# Designing a minibinder against a SnoaL-like protein

The target is a SnoaL-like protein from Actinomycetes.

Target sequence: MIRRRFLALALVAALTVPAAQAASATGHGPDRATVVRWVEEYLRAWRDKDDLAVGRIFTADAVYQEIPGDDAHTYVGRRSIQEYWRTITAGQTEVTTRYGEPLVQGDRAAVELWITLRANGNWLTFEETNVLYFARDGRVRRNVEYWIMRPGRFDPPARWGTRG

Starting binder: RAELFRILSLDLSDPEGREIQERILELYAELNELLRAAPRASGEERREIERQMVRVAAEMREVKERYERFVERKAREGGR

Predicted structure:
Amino acid sequence: MIRRRFLALALVAALTVPAAQAASATGHGPDRATVVRWVEEYLRAWRDKDDLAVGRIFTADAVYQEIPGDDAHTYVGRRSIQEYWRTITAGQTEVTTRYGEPLVQGDRAAVELWITLRANGNWLTFEETNVLYFARDGRVRRNVEYWIMRPGRFDPPARWGTRG
Amino acid sequence: RAELFRILSLDLSDPEGREIQERILELYAELNELLRAAPRASGEERREIERQMVRVAAEMREVKERYERFVERKAREGGR
Repeated sequence: MIRRRFLALALVAALTVPAAQAASATGHGPDRATVVRWVEEYLRAWRDKDDLAVGRIFTADAVYQEIPGDDAHTYVGRRSIQEYWRTITAGQTEVTTRYGEPLVQGDRAAVELWITLRANGNWLTFEETNVLYFARDGRVRRNVEYWIMRPGRFDPPARWGTRG
Repeated sequence: RAELFRILSLDLSDPEGREIQERILELYAELNELLRAAPRASGEERREIERQMVRVAAEMREVKERYERFVERKAREGGR
């Protein structure tokens, strides 16, 4: 029965780990305004084919996962991300972009994107969500994309993304 | 996505290049129809949608291989 007494005392003294509170207390995550500014620059850079600007909003060692968990579609480092963006935008024209109200928690944000563009005479619509992991300086250190592409030009449904 | 845009950059004056581009876009459109139908399907209809998704995936792989052969052929011919 001695063990039960020690366990009871340990439970009483289990004023135990506030590790999650320590992370919250440091305030590491971006506010919503920071996420919105990041998204608007990302989309402007897309429309303007500005691969260098895309590179500047990522950290030098950022990981860009075009397809989650797929090494062949993962770009590591600012230079690799810039080259990827130069490649995909080269033939795009008439790019329009929309984004939904960001969901922000801790150092992560999720944002819905609706993109229409022309590529070699074909209209394409991309419906995607980006999960963004922010560094303390407001750059993104990891981007994970989930997207589908529909051939054609389509508008988002009414009230999509809840943006005003 | 880079692979899609490489295929979409093929020279349209070449009939094979046009066919490759048309085929990949057709397969994407078909995939989207299947994805739209899947949540509402059950029983045999659901099994048929699943078989068609497997077929579409296989055909997309074939288009990627066809693209690679096309690019290799053009590289050899461009040396004239």

All structures here are computed, so every effect on binding is a prediction rather than a measurement.

## Trial 1

Phe5, in the binder's first helix, packs against target Ile88, Gln92, Leu117, Ala119, Leu124 and Phe126. Which way does Phe5→Asn shift affinity from the parent, the best design so far?

Result: Sharply downward, the prediction says, with no reliable pose. A small polar amide probably cannot fill this largely hydrophobic pocket.

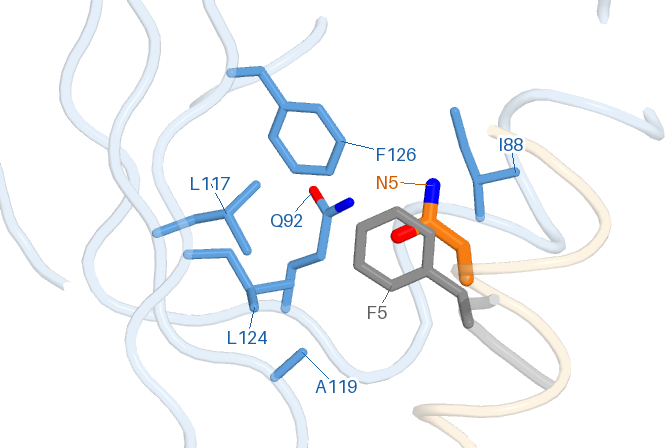
Phe5→Asn near target Ile88, Leu117 and Phe126, with the old side chain gray, the new one orange and target residues blue. Each close-up shows one of several predicted models, with close polar atoms joined by dashes; some don't hold up in repeat predictions, and the text doesn't count them.

## Trial 2

This trial combines Arg1→Gln, Ala2→His, Leu8→Tyr and Gln21→Met. Binder Arg1 forms salt bridges with target Glu128 and Glu145, Ala2 touches Tyr84, Leu8 meets Ala119 and Leu124, and Gln21 hydrogen-bonds to Asn120. True or false: the variant binds less well than the parent?

Result: True; predicted binding is far weaker and placement uncertain. Losing the charge may matter, but no swap is isolated here.

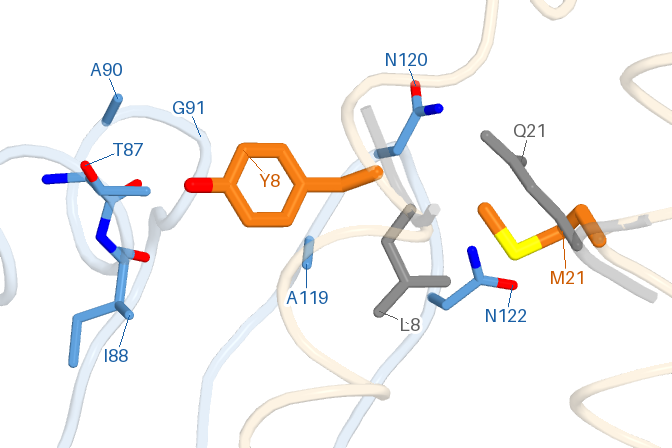
Leu8→Tyr and Gln21→Met on the parent's pose, near target Ala119, Asn120 and Asn122.

## Trial 3

Besides its salt bridges, the binder's N-terminal Arg1 hydrogen-bonds to target Tyr84 and rests against Glu66, Phe126 and Trp147. Is Arg1→Met affinity-enhancing, affinity-reducing or affinity-neutral?

Result: Strongly affinity-reducing in the model, with no dependable pose. Methionine is long but uncharged, so it presumably leaves the glutamates without a partner.

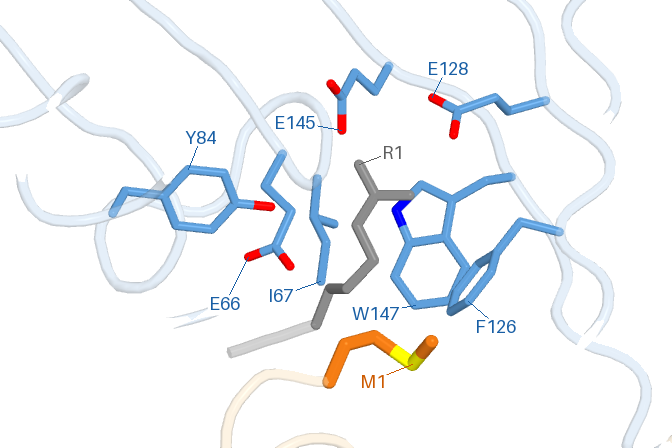
Arg1→Met on the parent's pose, near target Glu128, Glu145 and Trp147.

## Trial 4

Asn32, in the binder's second helix, hydrogen-bonds to target Met149's backbone and touches Arg150. Where does Asn32→Gln move affinity?

Result: Downward; affinity likely drops, and the pose becomes uncertain. The longer side chain may be hard to accommodate here.

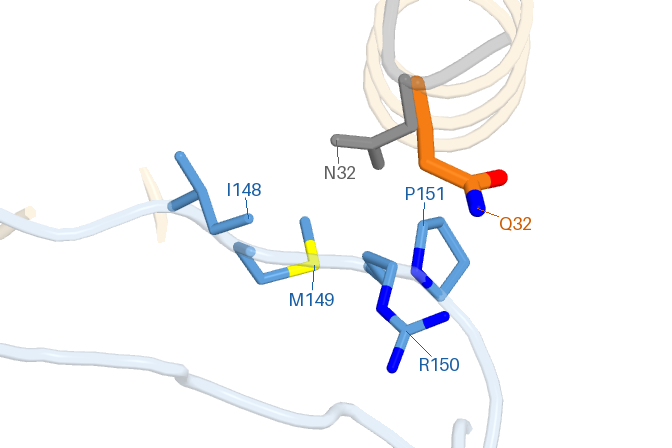
Asn32→Gln near target Met149 and Arg150.

## Trial 5

Binder Ala2 lies against target Tyr84, and its backbone hydrogen-bonds to Glu66. True or false: Ala2→Val weakens binding?

Result: True, by a wide predicted margin, and no clear pose emerges. Valine branches right beside the backbone, which may crowd the start of the helix.

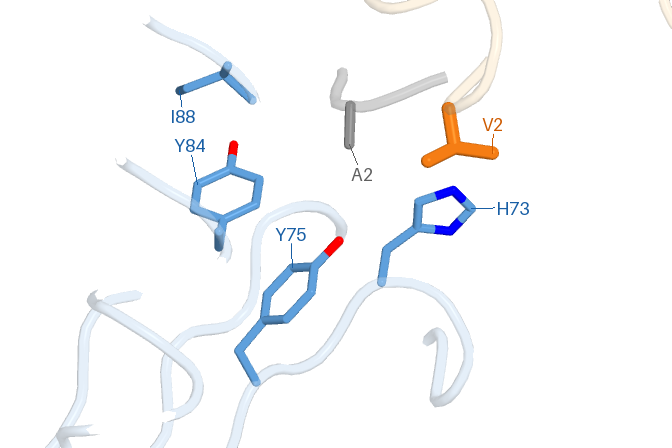
Ala2→Val on the parent's pose, near target Tyr75 and Tyr84.

## Trial 6

Binder Arg6 grazes target Thr87, the Leu8 and Leu10 backbones hydrogen-bond to Asn120, and Leu25 contacts Asn122 and Pro151. How would you categorise Arg6→Met, Leu8→Phe, Leu10→Ala and Leu25→Phe together?

Result: Heavily affinity-reducing, as predicted, without a trustworthy pose. The new rings could be too bulky, though any of these swaps might be responsible.

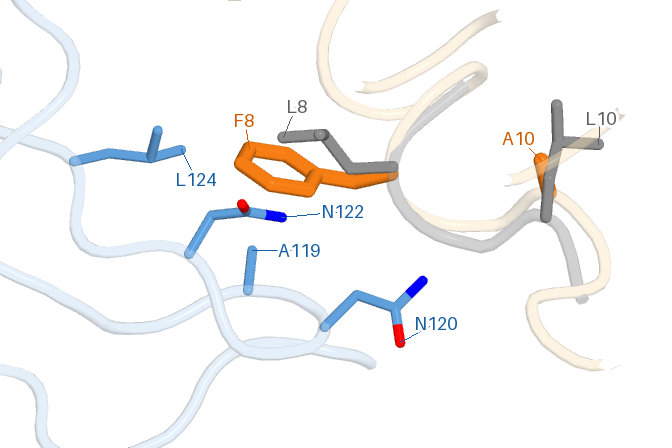
Leu8→Phe and Leu10→Ala on the parent's pose, near target Ala119, Asn120 and Leu124.

## Trial 7

Binder Arg1 pairs with the target's glutamates, Leu8 and Gln21 bond to Asn120, and Leu25 touches Pro151. Which way do Arg1→Met, Leu8→Met, Gln21→Glu and Leu25→Ile push affinity?

Result: Far downward in the prediction, with placement unresolved. Arg1→Met alone is similarly damaging, so we learn little about its companions.

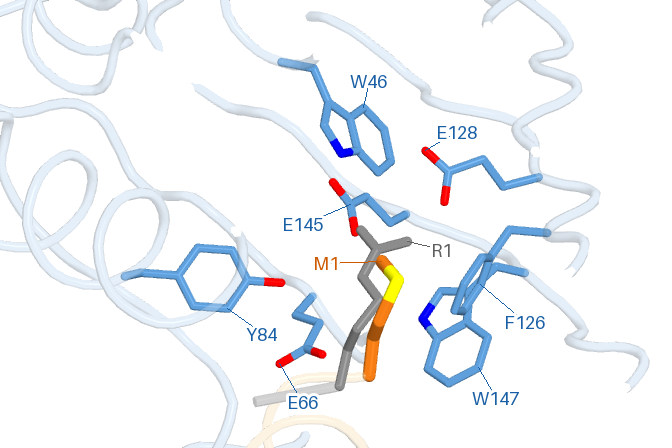
Arg1→Met near target Glu66, Glu128 and Glu145.

## Trial 8

Return to binder Ala2, beside target Tyr84 and Glu66. True or false: with Ala2→His alone, the binder falls behind the parent?

Result: True; computed binding is much weaker, and the binder finds no convincing position. A rigid, polar ring may fit poorly against the tyrosine.

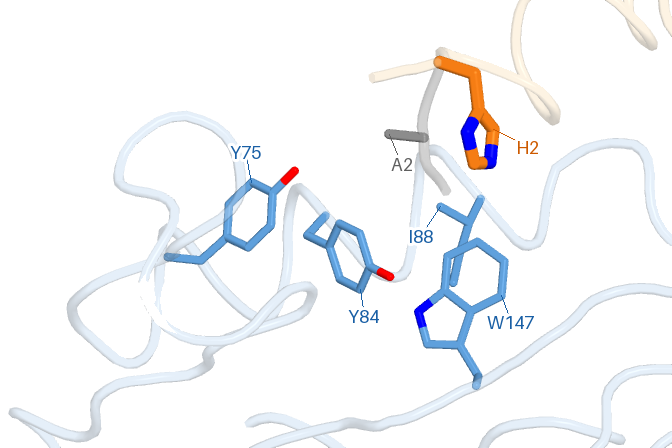
Ala2→His on the parent's pose, near target Tyr75, Tyr84 and Trp147.

## Trial 9

Binder Arg1 reaches target Glu128 and Glu145 alongside Phe126 and Trp147. Does Arg1→Thr enhance affinity, reduce it or leave it alone?

Result: It greatly reduces predicted affinity and leaves the pose in doubt. Threonine is polar, but probably lacks the reach and charge this site needs.

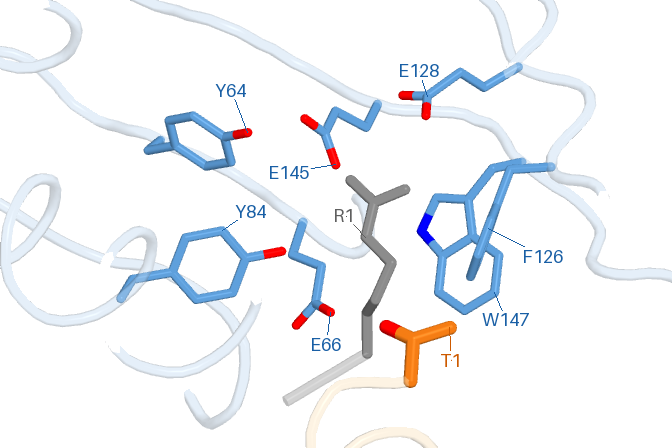
Arg1→Thr on the parent's pose, near target Phe126, Glu128 and Glu145.

## Trial 10

Leu31, in the binder's second helix, has no lasting contact with the target. In which direction does Leu31→Glu shift affinity?

Result: Upward; affinity likely rises, and this variant becomes the parent. Glu31 makes no lasting contact either, so the contacts do not explain the gain.

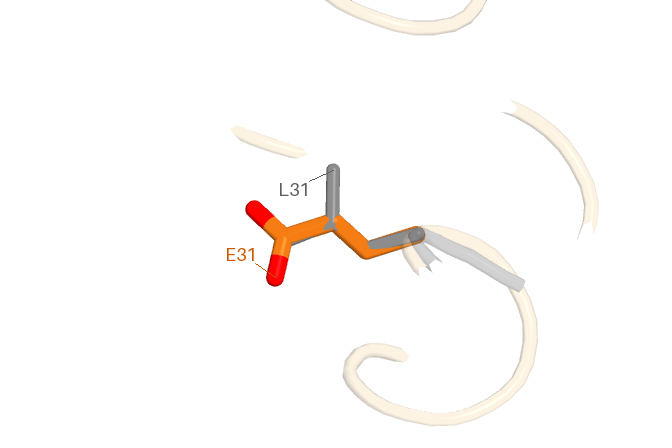
Leu31→Glu, with no target residue near enough to draw.

## Trial 11

Binder Phe5 occupies the pocket lined by target Ile88, Leu117, Leu124 and Phe126. True or false: Phe5→Leu loosens binding?

Result: True; expected affinity falls steeply, with no reliable pose. Since both leucine and asparagine fall short, the pocket seems to need the ring's size and shape as well as its hydrophobicity.

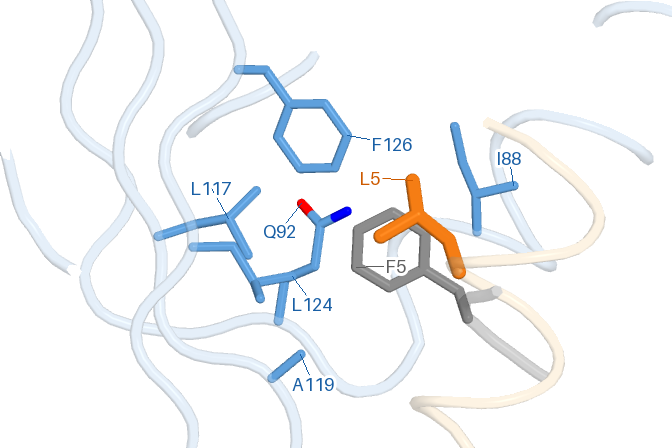
Phe5→Leu near target Ile88, Leu124 and Phe126.

## Trial 12

Binder Arg1 still makes its salt bridges and its hydrogen bond to target Tyr84. Is Arg1→Lys enhancing, reducing or neutral?

Result: Affinity-enhancing in the model, and it is carried forward. Lys1 loses the Tyr84 bond but keeps the salt bridges to Glu128 and Glu145 and the packing against Phe126 and Trp147. Positive charge on a long chain appears to be what counts, though lysine's edge over arginine is unexplained.

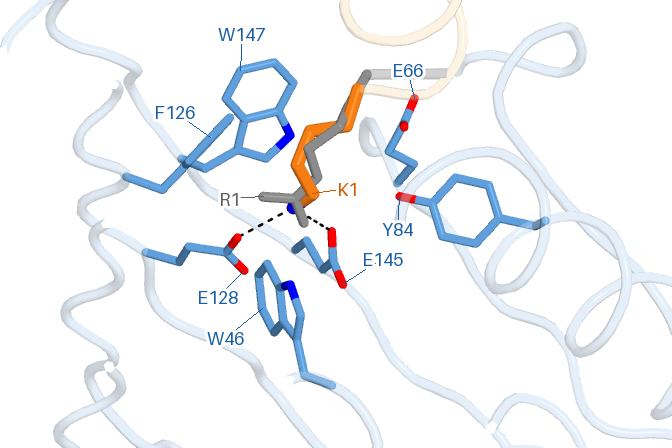
Arg1→Lys near target Tyr84, Glu128 and Glu145.

## Trial 13

Binder Asn32 bonds to target Met149's backbone and leans on Arg150. Which way does Asn32→Ser move affinity?

Result: Neither direction; affinity is likely about the same, and the parent stays. Ser32 keeps the Arg150 contact without the hydrogen bond. Given glutamine's result, compactness may matter more than that bond.

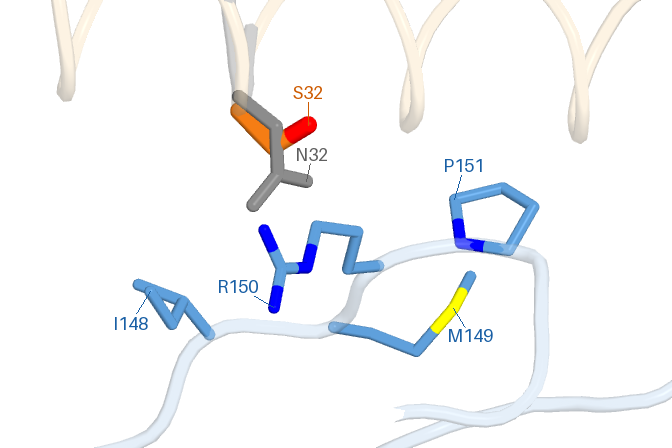
Asn32→Ser near target Met149 and Arg150.

## Trial 14

Now combine Ser9→Ala, Gly17→Ala, Gln21→Val and Asn32→Ser. Binder Ser9 brushes target Asn120, Gly17 has no steady partner, Gln21 bonds to Asn120, and Asn32 to Met149. True or false: binding suffers?

Result: False; it is predicted to bind better, and all four swaps join the parent. Both hydrogen bonds disappear, Val21 grazes Asn122, and binder Leu25 gains packing against Pro151. The alanines may stabilize their helices. Ser32 alone is neutral, and the other swaps cannot be credited separately.

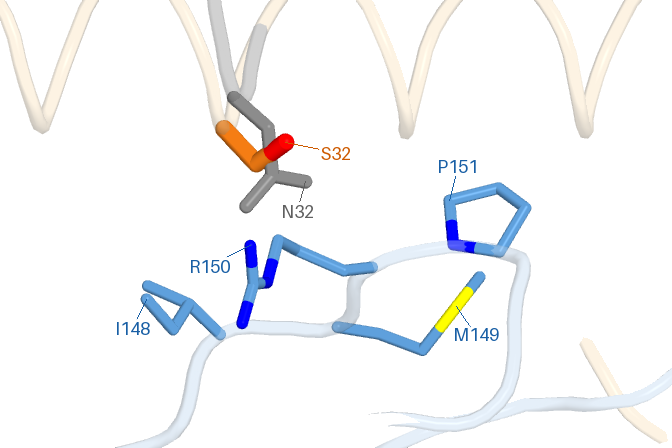
Asn32→Ser near target Met149, Arg150 and Pro151.

## Trial 15

Binder Ala2 touches target Tyr84, Leu8 touches Ala119, and Ala29 touches Pro151, while Met53, in the third helix, has no steady partner. How would you categorise Ala2→Leu, Leu8→Met, Ala29→Gly and Met53→Ile together?

Result: Affinity-enhancing by prediction, giving a new parent. Leu2 adds contacts with Tyr75 and Thr87, Met8 reaches Asn122, Gly29 only skims Pro151, and Ile53 stays off the interface. Leucine branches farther out than valine and is more flexible than histidine, which may let it fit. However, it arrives with other swaps and in a different parent.

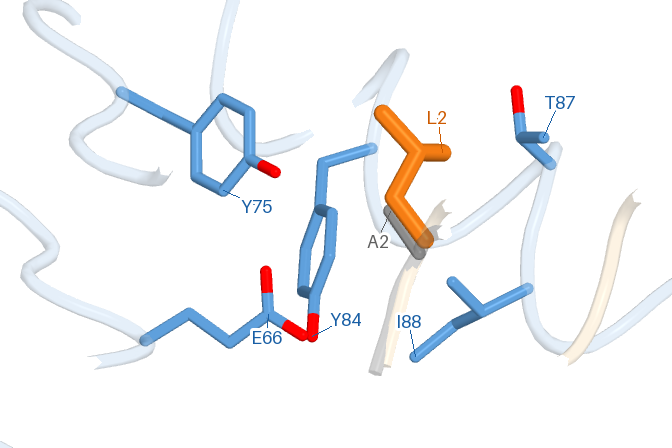
Ala2→Leu near target Tyr75, Tyr84 and Thr87.

## Trial 16

Binder Lys1 pairs with target Glu128 and Glu145, Glu3 hydrogen-bonds to His73, Met8 contacts Ala119 and Asn122, and Tyr67 has no steady partner. Where do Lys1→Met, Glu3→Ala, Met8→Leu and Tyr67→Phe take affinity?

Result: Steeply downward, the model suggests. The binder shifts, and none of the new residues holds on to the target. Losing the charge at position 1 is a plausible cause, though it is not isolated here.

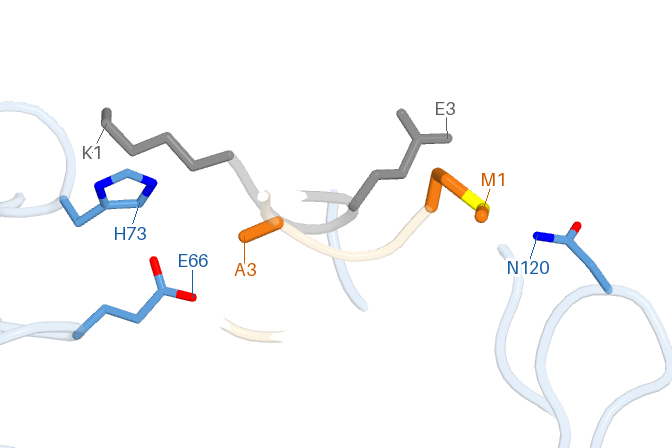
Lys1→Met and Glu3→Ala, with the old binder laid onto the new pose, near target Glu66, His73 and Asn120.

## What the target wants

The best design comes from trial 15 and carries the swaps from trials 10, 12, 14 and 15. It has a confidently modelled interface and is predicted to bind far better than the starting binder.

Final binder: KLELFRIMALDLSDPEAREIVERILELYGEESELLRAAPRASGEERREIERQIVRVAAEMREVKERYERFVERKAREGGR

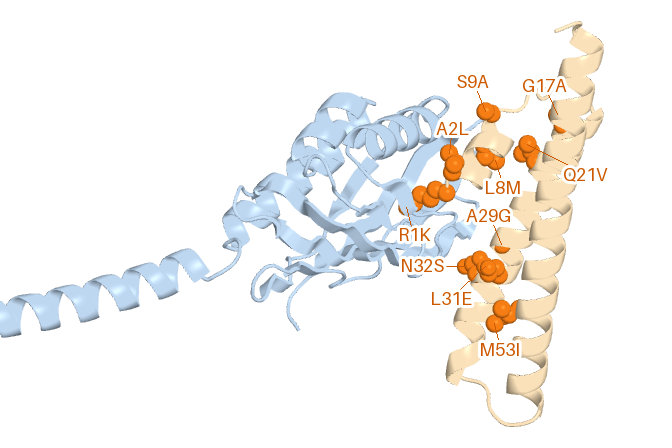
The final complex, with the target pale blue, the binder pale orange and side chains that differ from the start as orange spheres.

The predictions favor a long, positive side chain at binder position 1, preferably lysine, facing target Glu128 and Glu145. They also favor phenylalanine at position 5, in the pocket around target Ile88, Leu117, Leu124 and Phe126. Position 2 accepts alanine or, in the final combination, leucine against the target's tyrosines.

Around these anchors, binder Leu4 packs against target Phe126 and Met149, and the backbones at positions 8 and 10 bond to Asn120. On the second helix, Leu25 and Tyr28 cover target Pro151, Arg36 pairs with Glu127, and position 32 suits compact serine or asparagine. Glutamate is favored over leucine at position 31, despite making no steady contact.

The models argue against an uncharged residue at position 1, valine or histidine at 2, leucine or asparagine at 5, and glutamine at 32.